# Varying a minibinder against a GNAT family acetyltransferase

The target is a GNAT family N-acetyltransferase from Alphaproteobacteria. Enzymes of this family typically transfer an acetyl group from acetyl-CoA to an amine.

The site lies in the N-terminal part of the target, where helices, strands and loops present a mix of charged and hydrophobic side chains. A 92-residue minibinder faces it with two helices.

Target sequence: MSSRFGLEIRAADNVDAPGVAELMAASGLPANPVAIAARLERLRAERATVLLAVEWGPPSGLIIFHPRQTLLADLPIAFVSTLLVGPDARRKGIGRTLLKSASQAARSAGCGELHLSAPPEADSLRAFCQATGFAEQDSGFVRALRKQRTA

Starting binder: GTLKDYLKEFLEEFLKAQKKHTKLFINFLISIVEEFIKKEEEDGGGGDVEEKLIKFIIELIKNIILFIIMQIKYFIRGLKKAIKEYLEDQKQ

In silico complex, binder last:
Amino acid sequence: MSSRFGLEIRAADNVDAPGVAELMAASGLPANPVAIAARLERLRAERATVLLAVEWGPPSGLIIFHPRQTLLADLPIAFVSTLLVGPDARRKGIGRTLLKSASQAARSAGCGELHLSAPPEADSLRAFCQATGFAEQDSGFVRALRKQRTA
Amino acid sequence: GTLKDYLKEFLEEFLKAQKKHTKLFINFLISIVEEFIKKEEEDGGGGDVEEKLIKFIIELIKNIILFIIMQIKYFIRGLKKAIKEYLEDQKQ
């Protein structure tokens, strides 16, 4: 039982970059902590919300959403661009807690809906969305604007 | 069990977690310093080097202070949880 120290959902700061990079690496997405710090600053400047689930050390999960006002609705939507839950944290309901906190934050920011895109092969994510109150809608389309970027 | 047992277990777990987290943070600080030095070498030492260095040191200190505040918050939360568990066990 790994919630001994309690659980906090809080906004990310640049000091969280090494912990976020560790969470990403544990999820198969290796990342440079300095690059993560720069991305966190850019996300903040773009008015995205980055919430971390923190038990007692590096974050156990994160969720990122972006408010988007469209011409087609009075209220903005909250687009979830990232939802990561660490492998050790899966049984603790951290994903549900992150989603609950993101929903509350999105409502406070004036958003009317929460949107999340699941890749076709993400059966676990789709099941999670169904269990947590999402209505499944049509997938979007992706059009590349640039050739592959090189180092 | 005794209050001492609950506190000892908490302190052992906290120190273990703290050791890992601090190592990640120190490596991050080192990477930030390396990036600053790399930029100064590319810039050829141009501009106001002393002003750049002072601003960089202030940012380093700010990161360190925020990290310390974070660890204090985790300690307080964990300590409160350990005490609550002891008190709940005593109600049995």

Every structure here is a prediction, and every binding outcome is inferred from those models rather than measured. Each candidate is made from the best design so far, called the template, and compared with it.

## Candidate 1: E9D

E9D, in the binder's first helix, is predicted to leave binding about the same. E9 lies against target R4 and forms a salt bridge with it, while the shorter aspartate hardly reaches it. Binder E13 picks up a salt bridge to that arginine, which may compensate. The starting design remains the template.

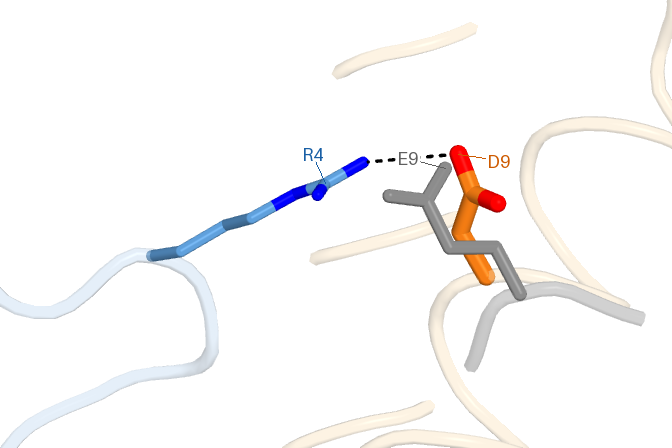
E9D beside target R4, with the old side chain in gray, the new one in orange and the target's residues in blue. Here and below, any dashes link polar atoms that lie close in one sampled model; the text counts only contacts that most of the models share.

## Candidate 2: F10W and H21S

With F10W and H21S, both in the first helix, predicted binding holds roughly steady. The larger tryptophan keeps position 10's contact with target F5 and also reaches target R4. The small serine gives up most of the histidine's contact with target G57 and P58. A gain may offset a loss, or neither may matter much. Neither mutation is kept.

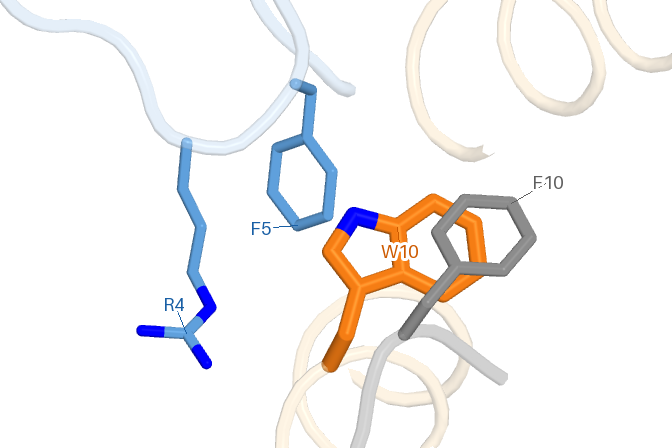
F10W with target R4 and F5.

## Candidate 3: Y74F

Y74F, in the second helix, gives a comparable predicted binder. The tyrosine hydrogen-bonds to target R10 and rests against target V54 and W56. Phenylalanine lacks the hydroxyl and loses that bond, but keeps the other contacts and adds target G57. The hydrogen bond therefore looks dispensable. The template stays as it is.

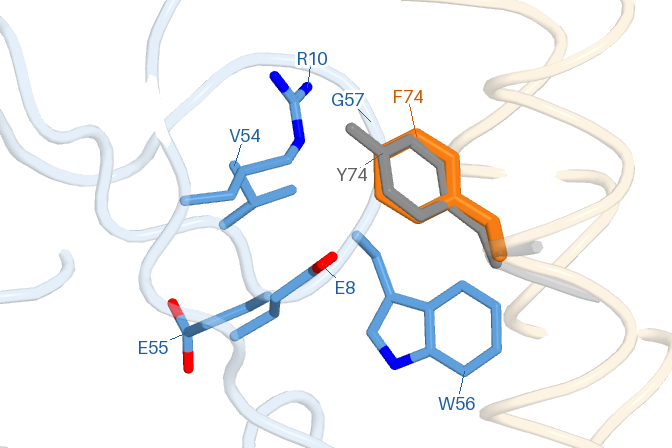
Y74F among target R10, V54, W56 and G57.

## Candidate 4: S31I

S31I, in the first helix, is predicted to weaken binding. Serine only grazes target V34, whereas isoleucine settles against it, as does binder E35. These added contacts do not explain the result, though they show that touching more of the target need not improve a design. S31 stays.

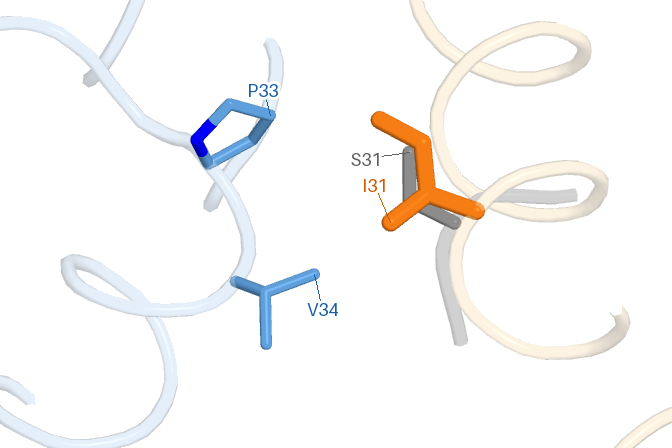
S31I next to target P33 and V34.

## Candidate 5: H21E and F67Y

Combining H21E in the first helix with F67Y in the second makes a poorer predicted binder. Glutamate keeps the histidine's contact with target G57 but loses P58. Binder F67 brushes target V15, while the tyrosine finds no lasting partner.

Binder L24 also loses contact with target E22. Both mutations add polarity near nonpolar parts of the target, which may be unfavorable, but their effects cannot be separated. Both are dropped.

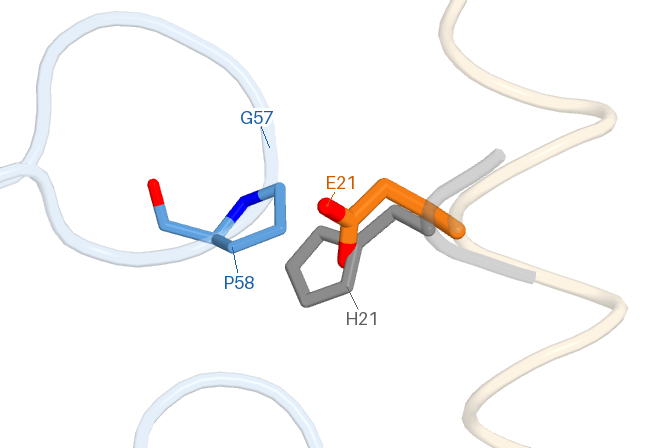
H21E with target G57 and P58.

## Candidate 6: E9P and L66M

E9P and the second-helix mutation L66M make little difference to predicted binding. Proline gives up the salt bridge to target R4 and only skims R4 and F5. It also tends to disrupt helices, so position 9 appears fairly forgiving. Methionine covers target V15 as leucine does, one hydrophobic side chain standing in for another. The template is unchanged.

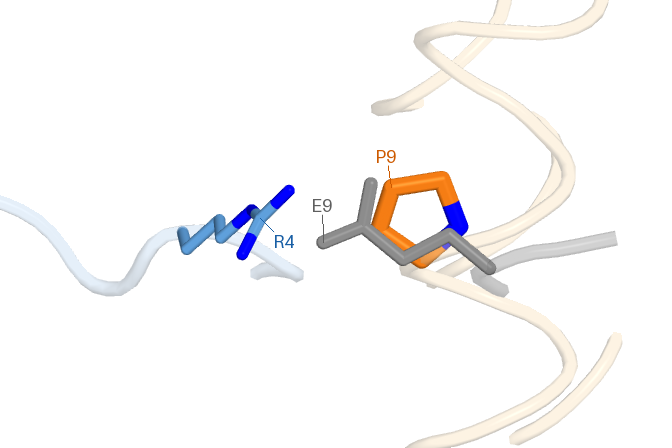
E9P beside target R4.

## Candidate 7: L24K and R77A

The candidate carrying L24K and R77A is expected to be a much weaker binder. In the template, L24 of the first helix leans on target E22 and P58. R77, in the second, hydrogen-bonds to the backbone of target F5, V54 and E55, lies along G6 and L7, and forms a salt bridge with E8.

The variant cannot be placed reliably on the target, so its contacts are unknown. Alanine cannot reproduce the arginine's polar network, a plausible cause, although the new charge at position 24 may contribute. Neither mutation is retained.

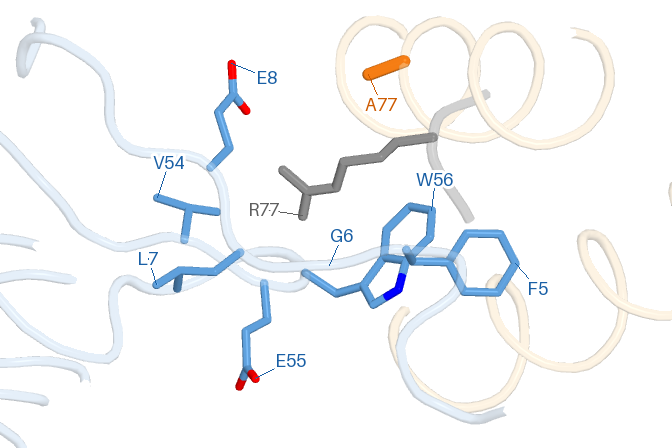
R77A amid target F5 to E8 and V54 to W56.

## Candidate 8: N63L and K81A

Together, N63L and K81A in the second helix are predicted to strengthen binding. N63 makes only glancing contact with target V15, while leucine sits against it, a good chemical match for valine. K81 hydrogen-bonds to the backbone of target S3 and touches R4, and alanine trades these for contact with target F5.

Both mutations put a nonpolar side chain against a nonpolar partner, and either or both could account for the gain. This candidate becomes the template.

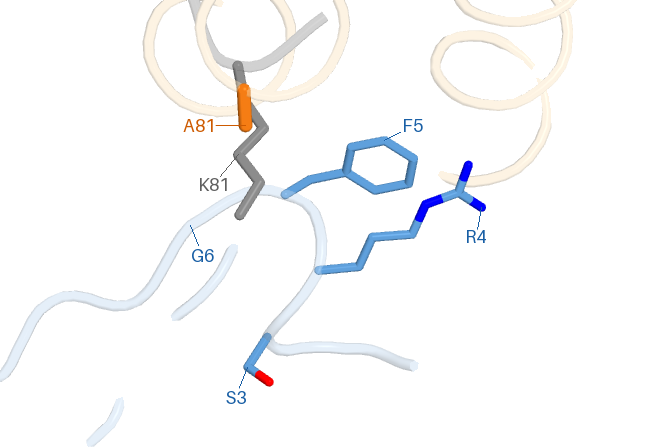
K81A alongside target S3, R4, F5 and G6.

## Candidate 9: E9K and F67R

Introducing E9K and F67R yields a far poorer predicted binder. Reversing the charge at position 9 removes the salt bridge with target R4 and leaves no stable contact. F67 rests on target V15 in this template, but the arginine meets target P58 instead.

The whole binder shifts, gaining hydrogen bonds to the backbone of target E55 and W56 while losing a salt bridge between binder K20 and target E22. Repulsion from target R4 and lost hydrophobic cover on V15 are both reasonable suspects. The pair is discarded.

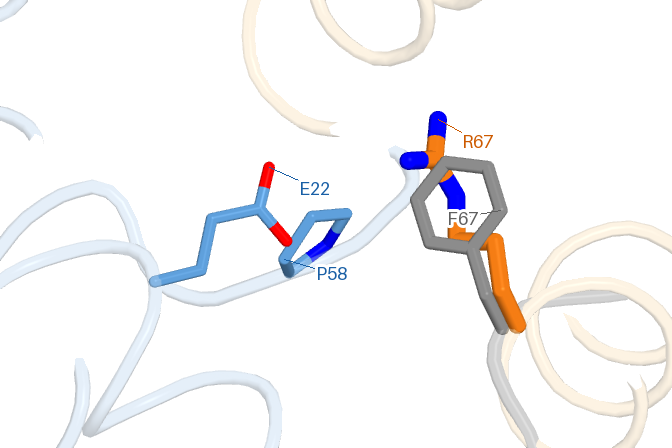
F67R with target E22 and P58, the old binder laid onto the new pose.

## Candidate 10: Y6I and F28K

Y6I and F28K, both in the first helix, are predicted to weaken binding sharply. Binder Y6 has only a marginal contact with target R4, but F28 nestles into a hydrophobic patch made of target A17, P18, P33, V34 and A37.

No trustworthy arrangement of the complex emerges for the variant. A charged lysine is ill suited to that patch, making F28K the likelier cause, though it is not tested alone. The template keeps Y6 and F28.

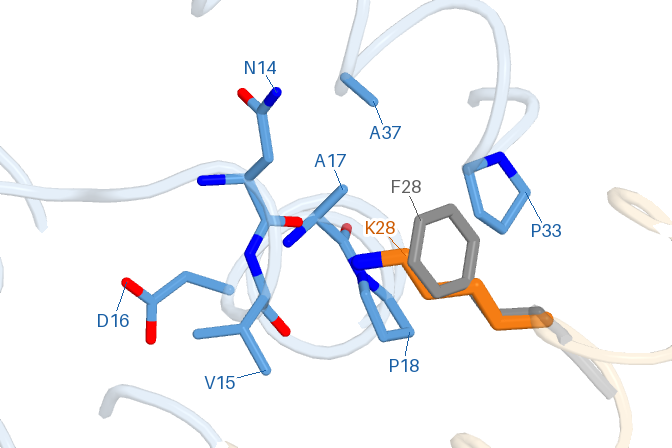
F28K near target A17, P18, P33 and A37, the variant laid onto the earlier design's pose.

## Candidate 11: E9D

On the current template, E9D again leaves predicted binding essentially unchanged. This time aspartate preserves the salt bridge to target R4, and binder E13 gains contact with target W56. The length of the acidic side chain seems to matter little, and E9 stays.

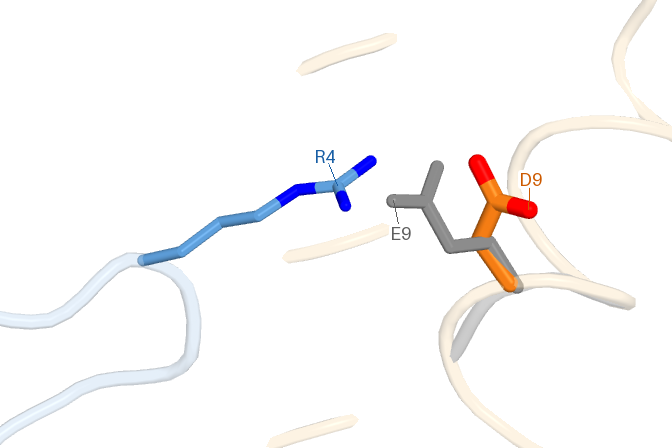
E9D and target R4.

## Candidate 12: F28I and L66S

A much weaker binder is expected from F28I with L66S. The mutations replace the aromatic ring on the target patch around P18 and P33, along with a leucine covering target V15. The modelled placement is too uncertain to reveal new contacts.

Isoleucine is hydrophobic but may not fill the space of a broad ring, and serine offers little nonpolar surface. Either loss could matter, and neither mutation goes forward.

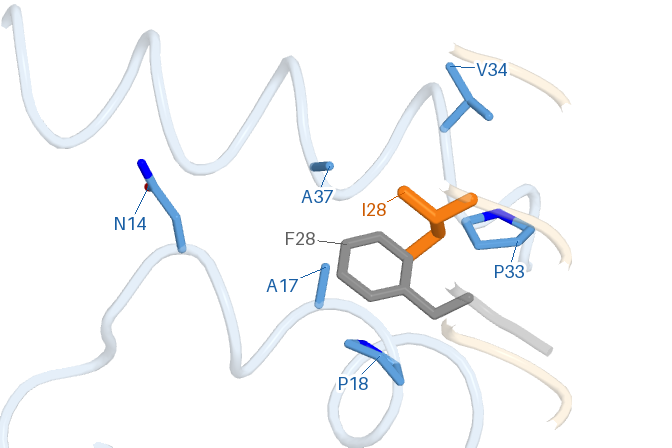
F28I facing target A17, P18, P33, V34 and A37.

## Candidate 13: L63N and G78V

L63N and G78V, in the second helix, produce a poorer predicted binder. Restoring asparagine exchanges leucine's close contact with target V15 for a light touch on N14 and V15. Binder G78 grazes target F5, while valine makes no consistent contact, and binder A82 also loses touch with F5.

The result fits a preference for leucine at position 63, but G78V could share the blame. The template is retained.

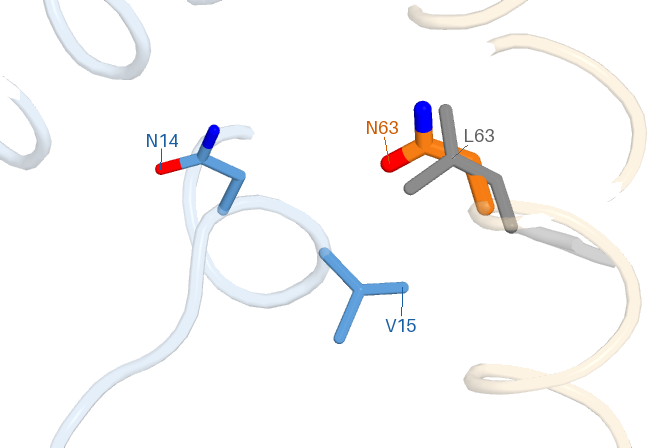
L63N beside target N14 and V15.

## Candidate 14: Y74N

Y74N is predicted to strengthen binding. Asparagine stays against target W56 but loses the tyrosine's hydrogen bond to target R10 and its contact with V54. Nearby, binder R77 gains a hydrogen bond to the backbone of target G6 and closer contact with E8. Binder E13 reaches target W56, while binder K73 loses its salt bridge to target E8.

Since phenylalanine made little difference on the starting design, removing the bulky ring may be what helps, perhaps by letting R77 settle more snugly. Y74N joins the template.

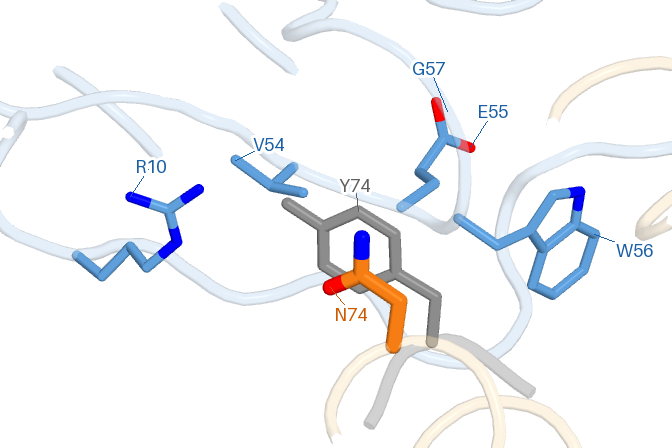
Y74N among target R10, V54, E55, W56 and G57.

## Candidate 15: S31L

S31L is expected to bind about as well as the template. Where serine skims target V34, leucine lies against target P33. As with isoleucine earlier, extra hydrophobic contact here brings no predicted benefit. Leucine may be better tolerated because it suits a helix better, though the templates also differ. S31 is kept.

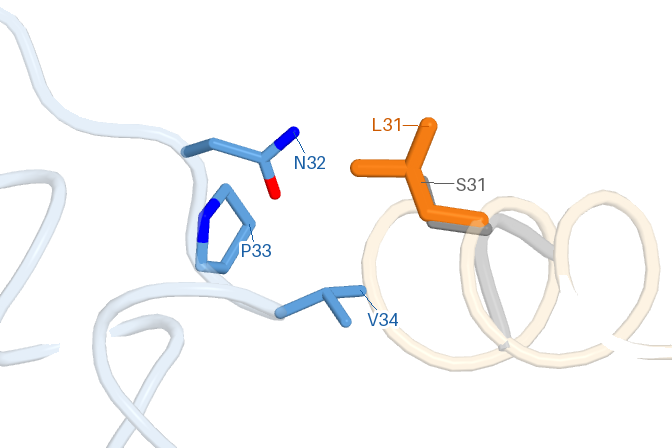
S31L with target N32, P33 and V34.

## Candidate 16: L66K and A82T

The second-helix pair L66K and A82T makes a better predicted binder. Lysine preserves leucine's contact with target V15 and adds a salt bridge to target D13. Its hydrocarbon stem suits the valine, and its charged tip suits the aspartate.

Position 82 has no persistent target contact before or after, although binder K84 and E88 now meet target F5. The salt bridge is an appealing explanation, but an indirect effect of threonine remains possible. Both mutations enter the template.

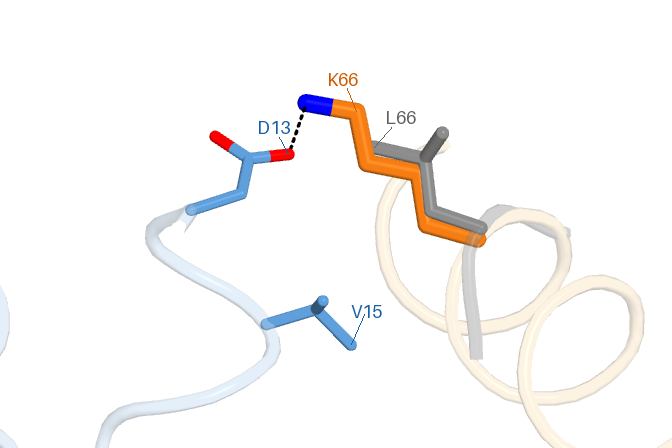
L66K beside target D13 and V15.

## Candidate 17: H21Y and K66H

Predicted binding stays about level with H21Y and K66H. Tyrosine keeps position 21's contacts with target G57 and P58 and extends to G19. Histidine at position 66 still touches target D13 and V15, but without the salt bridge. The changes may cancel, or that bridge may be worth less than it appears. Neither is adopted.

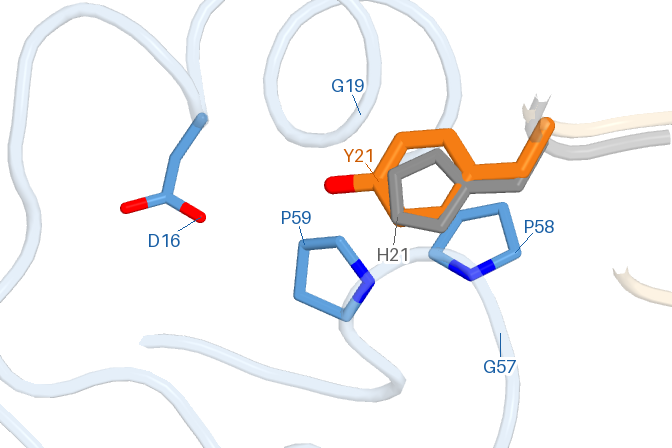
H21Y near target G19, G57 and P58.

## The final design: N63L, L66K, Y74N, K81A and A82T

Candidate 16 is the best overall and a far better predicted binder than the start, with a confidently modelled interface. All five of its mutations lie in the second helix.

Final binder: GTLKDYLKEFLEEFLKAQKKHTKLFINFLISIVEEFIKKEEEDGGGGDVEEKLIKFIIELIKLIIKFIIMQIKNFIRGLKATIKEYLEDQKQ

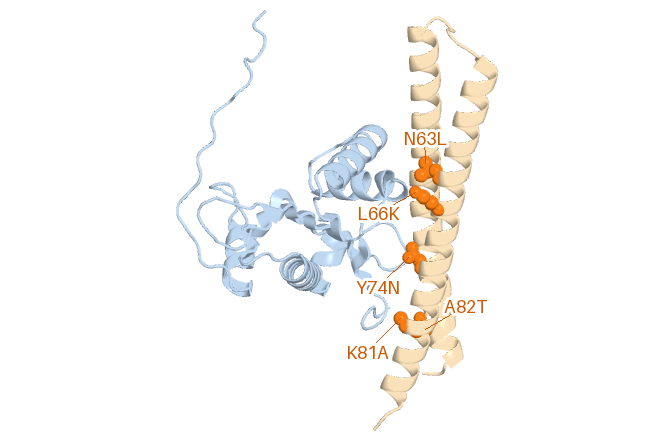
The final complex, with the target in pale blue, the binder in pale orange and side chains that differ from the start as orange spheres.

## What this target wants from a binder

The predictions favor keeping two apparent anchors: an aromatic F28 on the hydrophobic patch around target P18 and P33, and R77, which pairs with target E8 and hydrogen-bonds to the backbone of target G6, V54 and E55. The evidence for each comes from paired mutations.

Around target V15, they favor nonpolar cover from binder F25, L63, F67 and M70, with a side chain at position 66, such as lysine, that also reaches target D13. Beside target W56, asparagine is preferred to tyrosine at position 74, the only gain traced to a single mutation. The best design also places a small alanine at position 81 against target F5, and binder H21 and L24 against target P58.

Binder position 9 tolerates aspartate or proline, position 21 accepts serine or tyrosine in the pairs tried, and hydrophobic bulk at position 31 offers no predicted gain. The changes to avoid are those seen in the poorest predicted binders, above all stripping away R77, replacing the ring of F28, or putting a charge at position 67.